Antibody Fv variants against a bacterial ribonuclease P protein

Target, the protein component of bacterial ribonuclease P: MDNDLYLKISSSTKQTFNHANKLIQKNLRVLYMDNGLSHSRIAIQISKKAVKLAVTRNRIRRTIRESFRSILTELPPYDMLVLITSKISSEKHEISDILMQEWILSIKSLQQYQS

Starting Fv, numbered sequentially along each chain: VH: EVQLQQSGAELVKPGASVKLSCTASGFTLTDYWMHWVKQRPEQGLEWIGRITVATGKTKYDPKFQGKATITADTSSNTAYLQLSSLTSEDTAVYYCARGNSLQYWGQGTTLTVSS VL: DIVLTQSQKFMSTSVGDRVSVTCKASQNIQNNLAWYQQKPGQSPKALIYSTVTRQSGVPDRFTGSGSGTDFTLTISNVQSEDLAEYFCQQSFSAIYTFGGGTKLEIK

Predicted starting complex, target first:
Amino acid sequence: MDNDLYLKISSSTKQTFNHANKLIQKNLRVLYMDNGLSHSRIAIQISKKAVKLAVTRNRIRRTIRESFRSILTELPPYDMLVLITSKISSEKHEISDILMQEWILSIKSLQQYQS
Amino acid sequence: EVQLQQSGAELVKPGASVKLSCTASGFTLTDYWMHWVKQRPEQGLEWIGRITVATGKTKYDPKFQGKATITADTSSNTAYLQLSSLTSEDTAVYYCARGNSLQYWGQGTTLTVSS
Amino acid sequence: DIVLTQSQKFMSTSVGDRVSVTCKASQNIQNNLAWYQQKPGQSPKALIYSTVTRQSGVPDRFTGSGSGTDFTLTISNVQSEDLAEYFCQQSFSAIYTFGGGTKLEIK
């Protein structure tokens, strides 16, 4: 179910990720770690500093979640935290595409090691 | 309550094939990845491969490509390792294991290949 | 092919001591490193995954540390039941590999 796929972001959730593995892009980081479950889970943190408009943040979350669901069976069960927390020096209309490209590159890195 | 029960010891002749089994209880095999590991005193632990039970997709260490075939039967909740064209190098203990971090291990099956 | 090297094949220690088992990876594997204990006549038992996270039921005298290429399993206050062989394992690659093992002997 969709509720089983999503982590809630809290200070305790972030503490859990202190020893996580990292995939680092220019504007996006993916922290991931083995969760001991049968399936992966994801949380997405997008700061207002990074993406000013709430409608844009929600679209990015939705798009990343859809991509995540399409690859669930191709990855080991990880808890994943996507961090978009630094100011992005690009035009507003380009931000969503840039972040989606960086997410795709991150996932390709993980898939490359699993193939 | 999670248990992996492996089939009994095997004594086989060179050139034959053998099929080892690993029956799960306390969980549904289709929810997990299942792995097979070979152990010889001089070579330690060697990862043979895994199966993503839900999709049937397998991944093998190149050293076992053509030697090992991993399958699963979801109706009996059982994973299998078939080894073909047996030689003395295949004499070992074989383990099944569940999960990305190999958290649960079966008791092992001793295979002896002898003339 | 990611090679894990446990440079000490044998180690000897006494009850109450602190001992460290090392594992070196041939490339950066970040924190994708697990430790296993295998007592004589038994199957391997998971101790630590993700470099530092103890499996449920593992005593806290077992600690993992390191990152990247250099990893350590430390056993403090060694007990007689810690007589075992210890293996590291990486899951950074789709093809898992194990270290060669370190046999811990208790005097």
């Amino acid at each position: 179910m969709d509720n089983d796929l999503y982590l809630k972001i809290s200070s305790s959730t972030k503490q859990t990720f202190n020893h996580a593995n990292k995939l680092i892009q220019k504007n996006l980081r993916v922290l991931y770690m083995d969760n001991g479950l049968s399936h992966s889970r994801i949380a997405i943190q997008i700061s207002k500093k990074a993406v000013k408009l709430a409608v844009t943040r929600n679209r990015i979350r939705r798009t990343i979640r859809e991509s995540f669901r399409s690859i669930l069976t191709e990855l080991p069960p990880y808890d994943m935290l996507v961090l978009i927390t630094s100011k992005i020096s690009s035009e507003k209309h380009e931000i969503s595409d840039i972040l989606m490209q960086e997410w795709i590159l991150s996932i390709k890195s993980l898939q490359q090691y699993q193939s | 309550e999670v248990q992996l029960q492996q089939s009994g010891a095997e004594l086989v002749k060179p050139g034959a094939s053998v099929k080892l089994s690993c029956t799960a209880s306390g969980f549904t095999l289709t929810d997990y990845w299942m792995h097979w590991v070979k152990q010889r005193p001089e070579q330690g632990l060697e990862w043979i491969g895994r199966i993503t039970v839900a999709t049937g997709k397998t991944k093998y260490d190149p050293k076992f490509q053509g030697k090992a075939t991993i399958t699963a039967d979801t109706s009996s909740n059982t994973a299998y390792l078939q080894l073909s064209s047996l030689t003395s190098e295949d004499t070992a203990v074989y383990y099944c294991a569940r999960g990305n971090s190999l958290q649960y291990w079966g008791q092992g099956t001793t295979l002896t290949v002898s003339s | 092919d990611i090679v894990l090297t446990q440079s000490q094949k044998f180690m000897s220690t006494s009850v109450g001591d602190r001992v460290s088992v090392t594992c070196k990876a041939s490339q950066n594997i970040q924190n994708n490193l697990a430790w296993y204990q295998q007592k004589p006549g038994q199957s391997p038992k998971a101790l630590i995954y993700s470099t530092v996270t103890r499996q449920s039921g593992v005593p806290d005298r077992f600690t993992g540390s390191g990152s990247g290429t250099d990893f350590t399993l430390t056993i403090s206050n060694v007990q007689s039941e810690d007589l075992a062989e210890y293996f590291c394992q990486q899951s950074f690659s789709a093809i898992y590999t194990f270290g060669g093992g370190t046999k811990l002997e208790i005097k």

All structures here are computed, and every ranking is a prediction of binding drawn from a modelled interface, not a measurement.

1. With VL p.Asn32Leu, p.Tyr49Ser and p.Ser50Val, the variant ranks lower than the starting design. It makes two polar side chains in CDR-L1 and CDR-L2 hydrophobic and removes a framework aromatic. Neither design settles into a reliable position on the target, so there are no contacts to explain the drop. The start remains the best design so far.

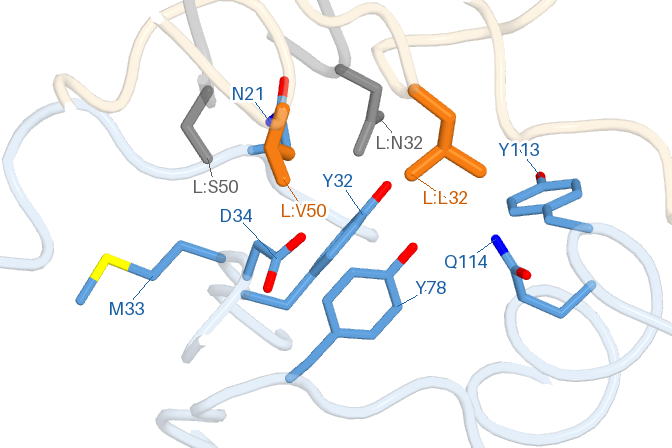
VL p.Asn32Leu and p.Ser50Val with target residues including Asn21, Asp34 and Tyr113; in the close-ups, old side chains are gray, new ones orange and target residues blue. Each close-up shows one of several predicted models, with close polar atoms joined by dashes; only those that persist from model to model count as bonds in the text.

2. VL p.Asn31Ile, in CDR-L1, ranks far higher. The Fv now has a defined placement, with Ile31 lying against target His19, Ala20 and Asn21, where a loop runs into a strand, and hydrogen bonding to Asn21 through its own backbone. The branched hydrocarbon probably covers this patch better than a polar amide and helps hold the backbone in position. The replacement is carried forward.

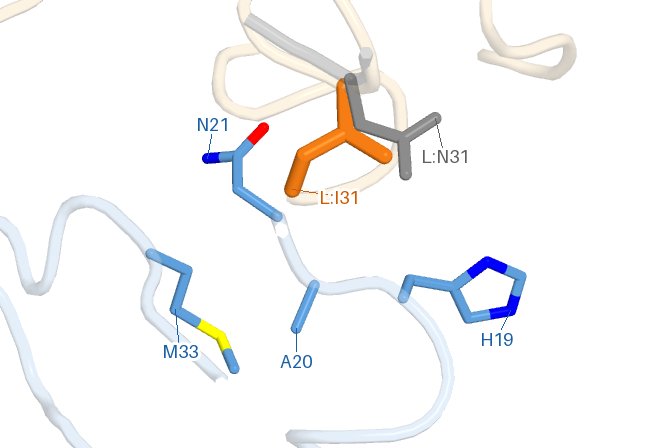
VL p.Asn31Ile with target His19, Ala20, Asn21 and Met33.

3. Combining VH p.Trp33Leu with VL p.Val52Pro and p.Ser93Thr gives a variant that ranks about level with the best design so far. It docks differently, however. VH Trp33 in CDR-H1 rests on target Leu75 and Pro76, whereas Leu33 meets target Asp34. In VL, Pro52 gives up the valine's contact with target His19, while Thr93 leans on target Tyr113, which serine only grazes. Gains and losses may cancel, and none of the replacements is kept.

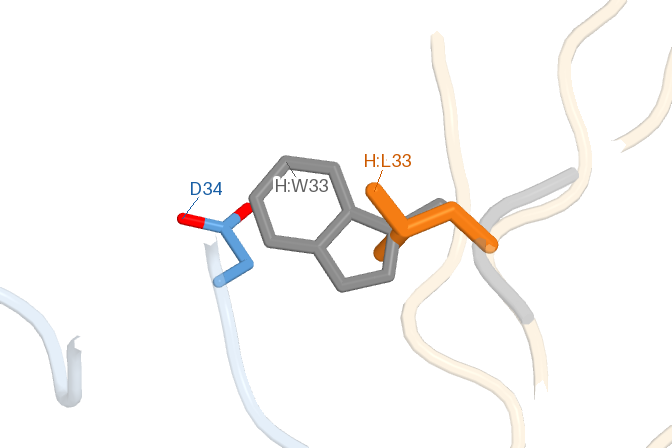
VH p.Trp33Leu with target Asp34, the old binder laid onto the new pose.

4. The pair VH p.Trp33Tyr and VL p.Ser93Leu ranks higher. VH Tyr33 gives up target Leu75 but stays against Pro76, and proline rings are good partners for aromatic faces. In CDR-L3, Leu93 makes real contact with target Tyr113 in the C-terminal helix, plausibly because it reaches further than serine and offers the ring a nonpolar surface. VL Tyr49 also gains contact with target Gly36. The credit cannot be divided, and both replacements join the best design so far.

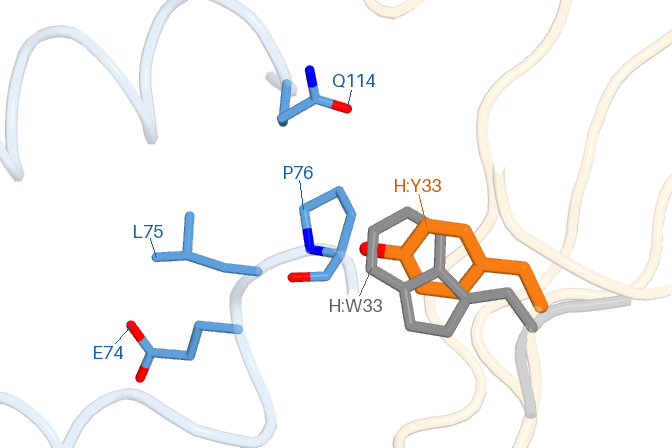
VH p.Trp33Tyr with target Glu74, Leu75, Pro76 and Gln114.

5. On its own, VH p.Ser101Arg in CDR-H3 ranks far lower. Ser101 hydrogen bonds to target Asp34 through both backbone and side chain. Arginine looks attractive locally: it forms a salt bridge with Asp34, bonds to the backbone of Asp34 and Asn35, and stretches along to Gly36. But the Fv shifts, VH Asn100 leaves target Pro76, and VH Gln103 and VL Tyr49 lose hold of Asp34. In this setting, fitting the long side chain seems to cost more than the charge pair returns, so serine stays.

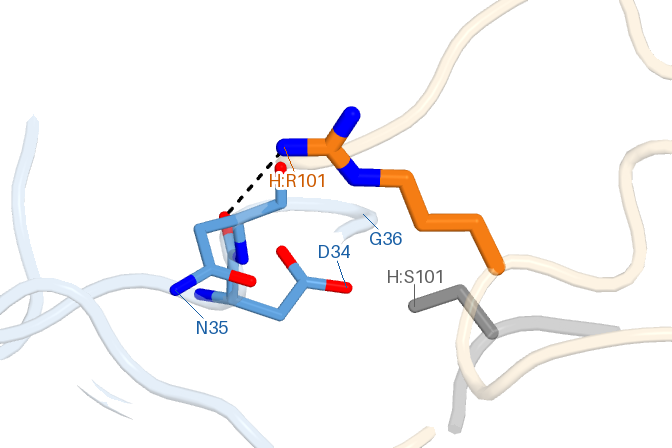
VH p.Ser101Arg with target Asp34, Asn35 and Gly36.

6. Next is VL p.Phe92Leu in CDR-L3, which ranks lower and is not adopted. Leucine touches target Tyr113 just as phenylalanine does, and the visible changes lie across the interface. VH Ser101 and Gln103 lose their hydrogen bonds to target Asp34, with Gln103 bonding to the backbone of target Gly36 instead. The smaller side chain may reseat the Fv enough to weaken that polar network.

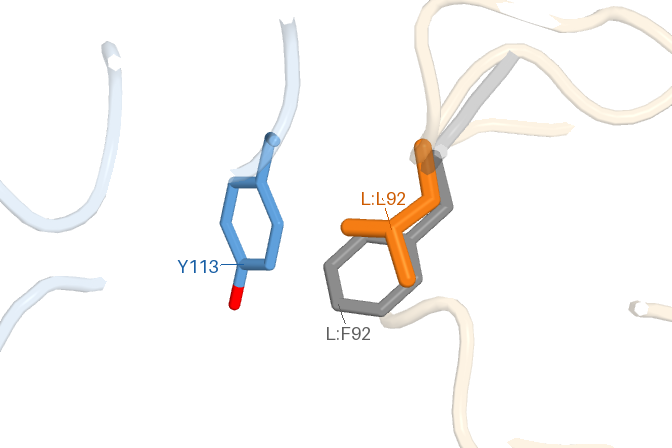
VL p.Phe92Leu with target Tyr113.

7. When VH p.Ser101Arg and VL p.Phe92Leu come together with VL p.Thr51Ala, the variant ranks lower. VH Arg101 again runs along target Asp34 to Gly36 and bonds to the backbone there, this time without a salt bridge. VL Leu92 keeps target Tyr113, and VL position 51 has no lasting contact as either residue. VH Gln103 loses its bond to Asp34 and VL Tyr49 leaves Asp34 and Gly36, losses that the arginine apparently does not repay. The best design so far is still variant 4.

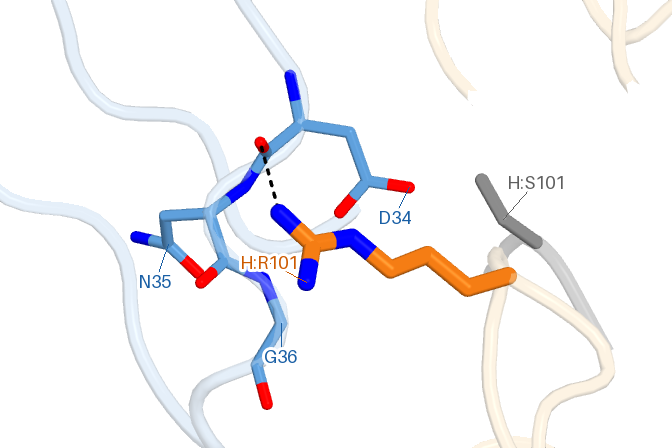
VH p.Ser101Arg with target Asp34, Asn35 and Gly36.

8. Taking VH p.Ser101Arg and VL p.Phe92Leu with VL p.Tyr96Arg yields a variant that ranks higher. VH Arg101 now concentrates on target Asp34, lying against it, bonding to its backbone and pairing with its charge, while VL Leu92 stays on target Tyr113. The gain comes despite VH Tyr32 leaving target Ser38, and VH Gln103 and VL Tyr49 losing their Asp34 contacts. VL position 96 has no persistent target contact before or after, so its role is unexplained by contacts; it may influence how the CDR3 loops sit together. All three replacements are carried forward, including two that rank lower alone.

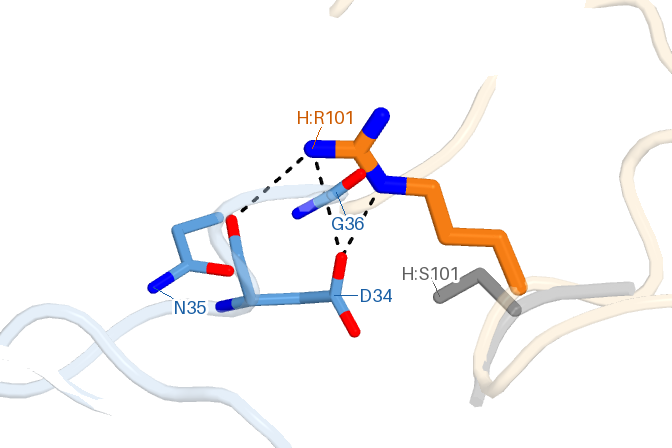
VH p.Ser101Arg with target Asp34, Asn35 and Gly36.

9. VH p.Asp31Thr plus VL p.Ile31Arg ranks lower than variant 8, now the best design so far. VH Thr31 only brushes target Ser38, which aspartate sits against. VL Arg31 preserves the backbone bond to target Asn21 and the contact with His19, but no longer covers Ala20 and Asn21. A long, charged chain probably fits this patch less snugly than isoleucine, though either replacement could be responsible. Both are dropped.

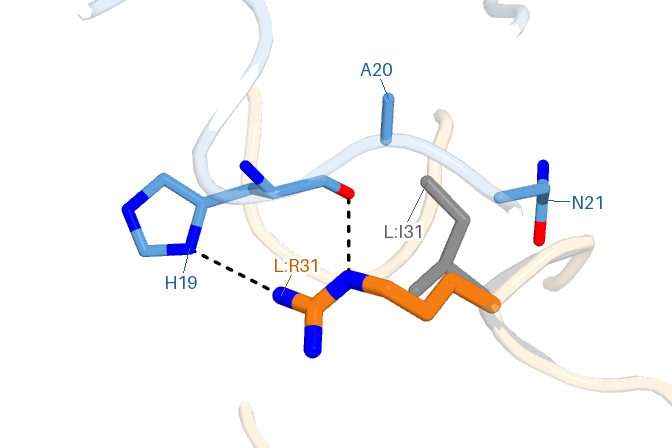
VL p.Ile31Arg with target His19, Ala20 and Asn21.

10. A variant carrying VH p.Lys59Tyr and VL p.Ala94Trp ranks far lower. Both positions face the target's C-terminus. VH Lys59 in CDR-H2 contacts target Ser115 and bonds to its backbone, while tyrosine finds no steady partner. VL Ala94 tucks against target Gln114 and shares a backbone-to-backbone hydrogen bond with Tyr113; tryptophan touches Tyr113 but loses both of those interactions. Its bulk likely keeps the main chains apart, although the lost lysine may matter as much. Neither is kept.

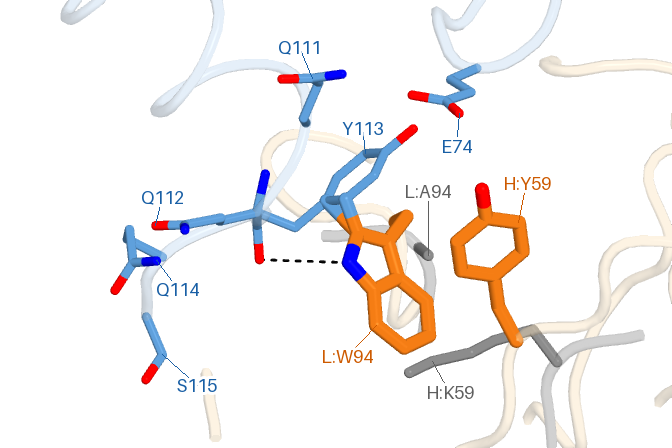
VL p.Ala94Trp and VH p.Lys59Tyr with target Glu74 and Gln111 to Ser115.

11. The single replacement VH p.Arg101Tyr ranks far lower, so arginine stays. Tyrosine makes no sustained target contact, forfeiting the salt bridge, backbone bond and close fit with target Asp34. VL Tyr49 regains contact with Asp34, evidently too little to compensate. Since nothing else is replaced, this is good evidence that the design now depends on Arg101, probably for its charge and flexible hydrogen-bonding reach.

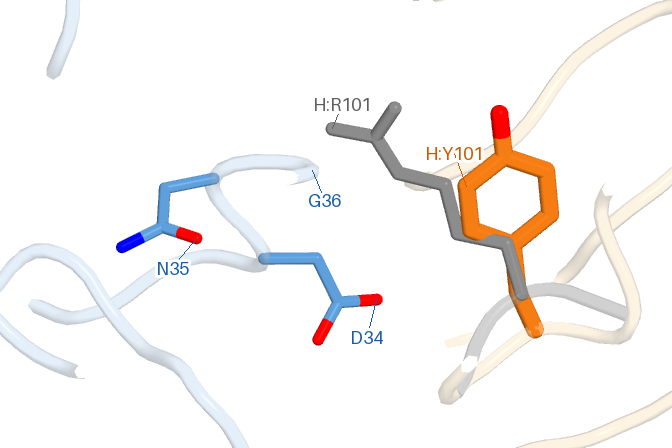
VH p.Arg101Tyr with target Asp34, Asn35 and Gly36.

12. Introducing VH p.Arg50Asn and VL p.Leu92Asp sends the ranking far lower. The Fv no longer has a dependable placement. In the best design so far, VH Arg50 in CDR-H2 hydrogen bonds to target Gln114 and VL Leu92 rests against target Tyr113. Asparagine may be too short for the first job, and a carboxylate is a poor substitute for hydrocarbon in the second. The effects cannot be separated, and both are discarded.

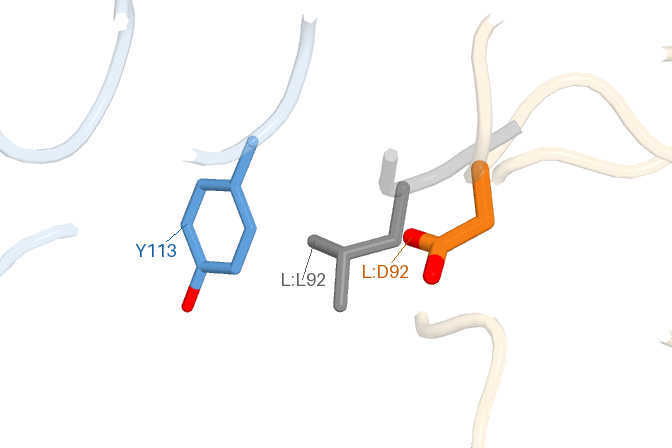
VL p.Leu92Asp with target Tyr113.

13. VH p.Tyr33Phe with VL p.Ala94Gly also ranks far lower. These small deletions, a hydroxyl and a methyl group, leave no trustworthy docked structure. Phenylalanine could in principle still cover target Pro76. Glycine removes the side chain beside target Gln114 and may loosen the backbone that bonds to target Tyr113, but neither replacement is tested alone. The best design so far is unchanged.

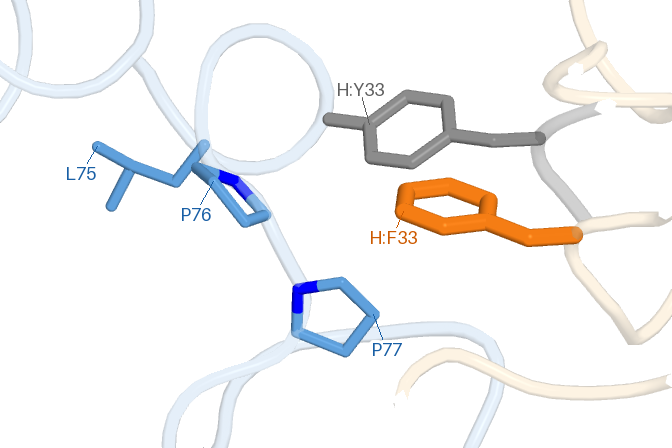
VH p.Tyr33Phe with target Leu75, Pro76 and Pro77.

14. With only VL p.Leu92Val, the variant ranks lower. Leucine sits against target Tyr113, while valine merely skims Tyr113 and Gln114. Both are hydrophobic, so the likely problem is reach: valine is a carbon shorter and branches close to the backbone. Leucine is retained.

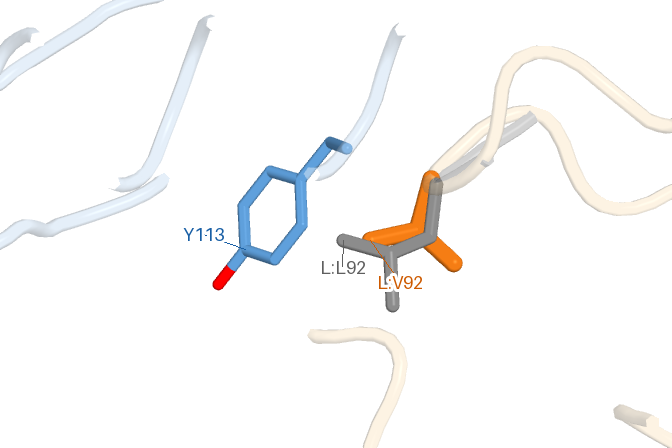
VL p.Leu92Val with target Tyr113.

15. Far lower is where VH p.Tyr33Gln with VH p.Arg101Lys ranks. Gln33 fails to hold target Pro76, and nearby VH Asp31 loses target Ser38. Lys101 still touches target Asp34 but forms no salt bridge, and its backbone partner becomes target Asn35. Positive charge alone thus does not reproduce arginine's interactions here, perhaps because lysine lacks the broad guanidinium group. The lost ring may contribute too, and neither replacement is kept.

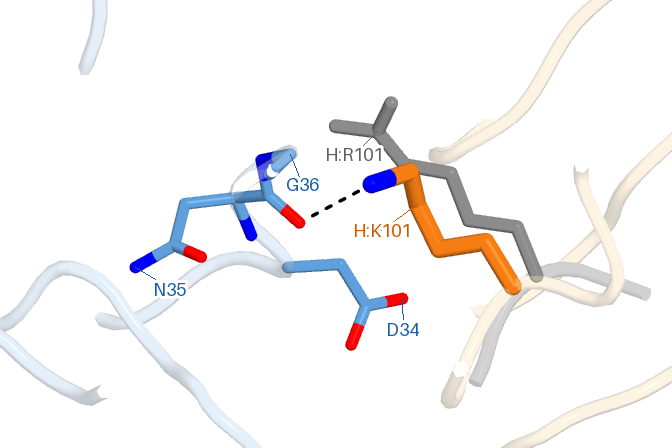
VH p.Arg101Lys with target Asp34, Asn35 and Gly36.

16. The set VH p.Asn100Ser, VL p.Ile31Asn and VL p.Leu93Ser ranks far lower and is set aside. No convincing placement survives. VH Asn100 in CDR-H3 normally bonds to target Asp34 while touching Pro76 and Pro77, a span serine may not manage. The VL replacements restore the starting residues, removing hydrophobic cover from target His19 to Asn21 and from Tyr113. Variant 2 makes the loss of Ile31 a strong suspect, though all three could contribute.

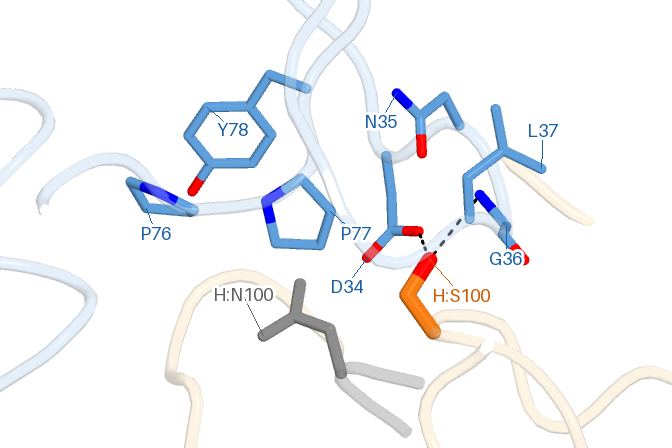
VH p.Asn100Ser with target Asp34 to Leu37 and Pro76 to Tyr78.

17. Tested alone, VL p.Ser50Val in CDR-L2 ranks lower. The backbone of Ser50 hydrogen bonds to target His19; valine loses that bond and only glances off target Met33 and Asp34. Since valine has the same backbone groups, its branching presumably nudges the loop out of register. New contacts from VH Tyr32, Asn100 and Arg101 to target Ser38, Asp34 and Gly36, respectively, do not make up the difference. Serine stays.

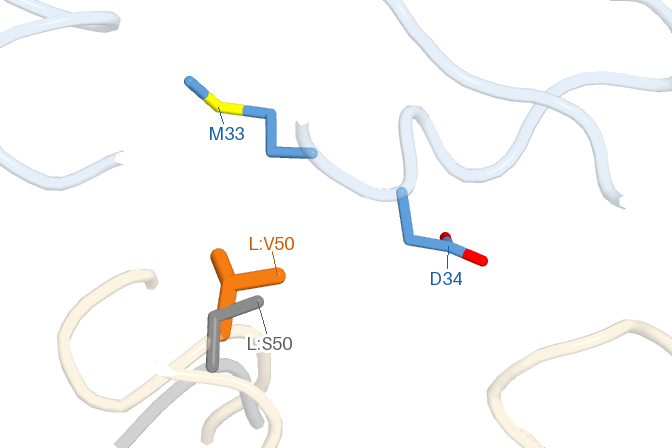
VL p.Ser50Val with target Met33 and Asp34.

18. Together, VH p.Tyr33Leu, VH p.Arg101Tyr and VL p.Leu92Trp rank far lower. VH Leu33 still reaches target Pro76, and VL Trp92 keeps target Tyr113 while adding a bond from its backbone to Gln114. VH Arg50 switches from the side chain of Gln114 to its backbone, and VH Tyr32 and VL Tyr49 regain target Ser38 and Asp34. VH Tyr101 touches Asp34, but without the salt bridge or backbone bond. Given variant 11, that loss is the likeliest cause, and these replacements are not adopted.

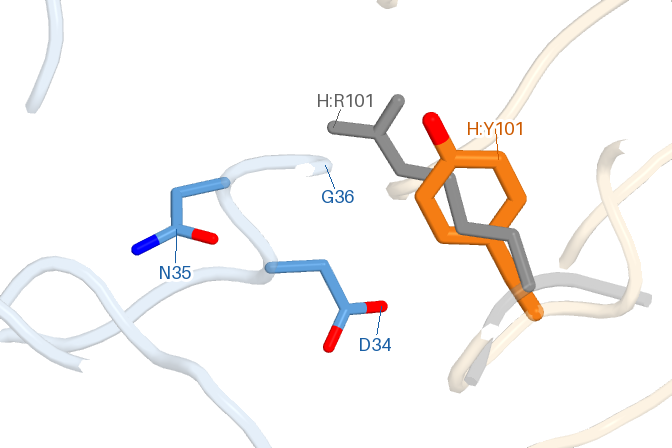
VH p.Arg101Tyr with target Asp34, Asn35 and Gly36.

The best design overall is variant 8, which ranks far higher than the start and has a confidently predicted interface. It carries VH p.Trp33Tyr and p.Ser101Arg, and VL p.Asn31Ile, p.Phe92Leu, p.Leu93 in place of Ser93, and p.Tyr96Arg.

Final Fv: VH: EVQLQQSGAELVKPGASVKLSCTASGFTLTDYYMHWVKQRPEQGLEWIGRITVATGKTKYDPKFQGKATITADTSSNTAYLQLSSLTSEDTAVYYCARGNRLQYWGQGTTLTVSS VL: DIVLTQSQKFMSTSVGDRVSVTCKASQNIQINLAWYQQKPGQSPKALIYSTVTRQSGVPDRFTGSGSGTDFTLTISNVQSEDLAEYFCQQSLLAIRTFGGGTKLEIK

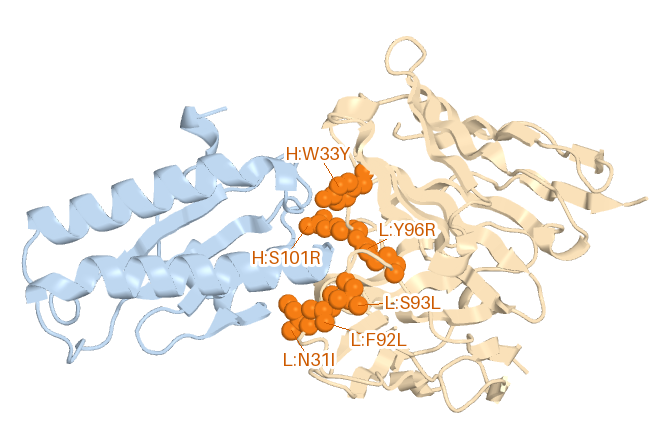
The whole final complex, with the target pale blue, the binder pale orange and side chains that differ from the start as orange spheres.

For this target, the predictions favor hydrophobic cover supported by well-placed hydrogen bonds. At target His19 to Lys22, they favor a branched nonpolar residue at VL 31, the clearest single gain. Around it, VL Gln30 and Asn32 supply amide hydrogen bonds, Val52 contacts His19, and a small serine at VL 50 preserves a backbone bond.

At the target's C-terminus, the favored design sets VL Leu92 and Leu93 against Tyr113, with a small Ala94 allowing the backbones to meet. The long, basic VH Arg50 and Lys59 reach target Gln114 and Ser115. Around target Asp34 and Pro76, it uses VH Asn100 to link the two, Tyr33 to cover the proline and Arg101 to pair with the acid, with VH Asp31 against target Ser38. That arginine is favored only in the company of VL Leu92 and Arg96.

The predictions argue against tyrosine at VH 101 and valine at VL 50 or 92. With less certainty, because they appear only in combinations, they disfavor asparagine or arginine in place of VL Ile31, aspartate at VL 92, glycine or tryptophan at VL 94, lysine at VH 101, and giving up the basic residues at VH 50 and 59. Above all, they favor judging a new contact together with what it displaces elsewhere.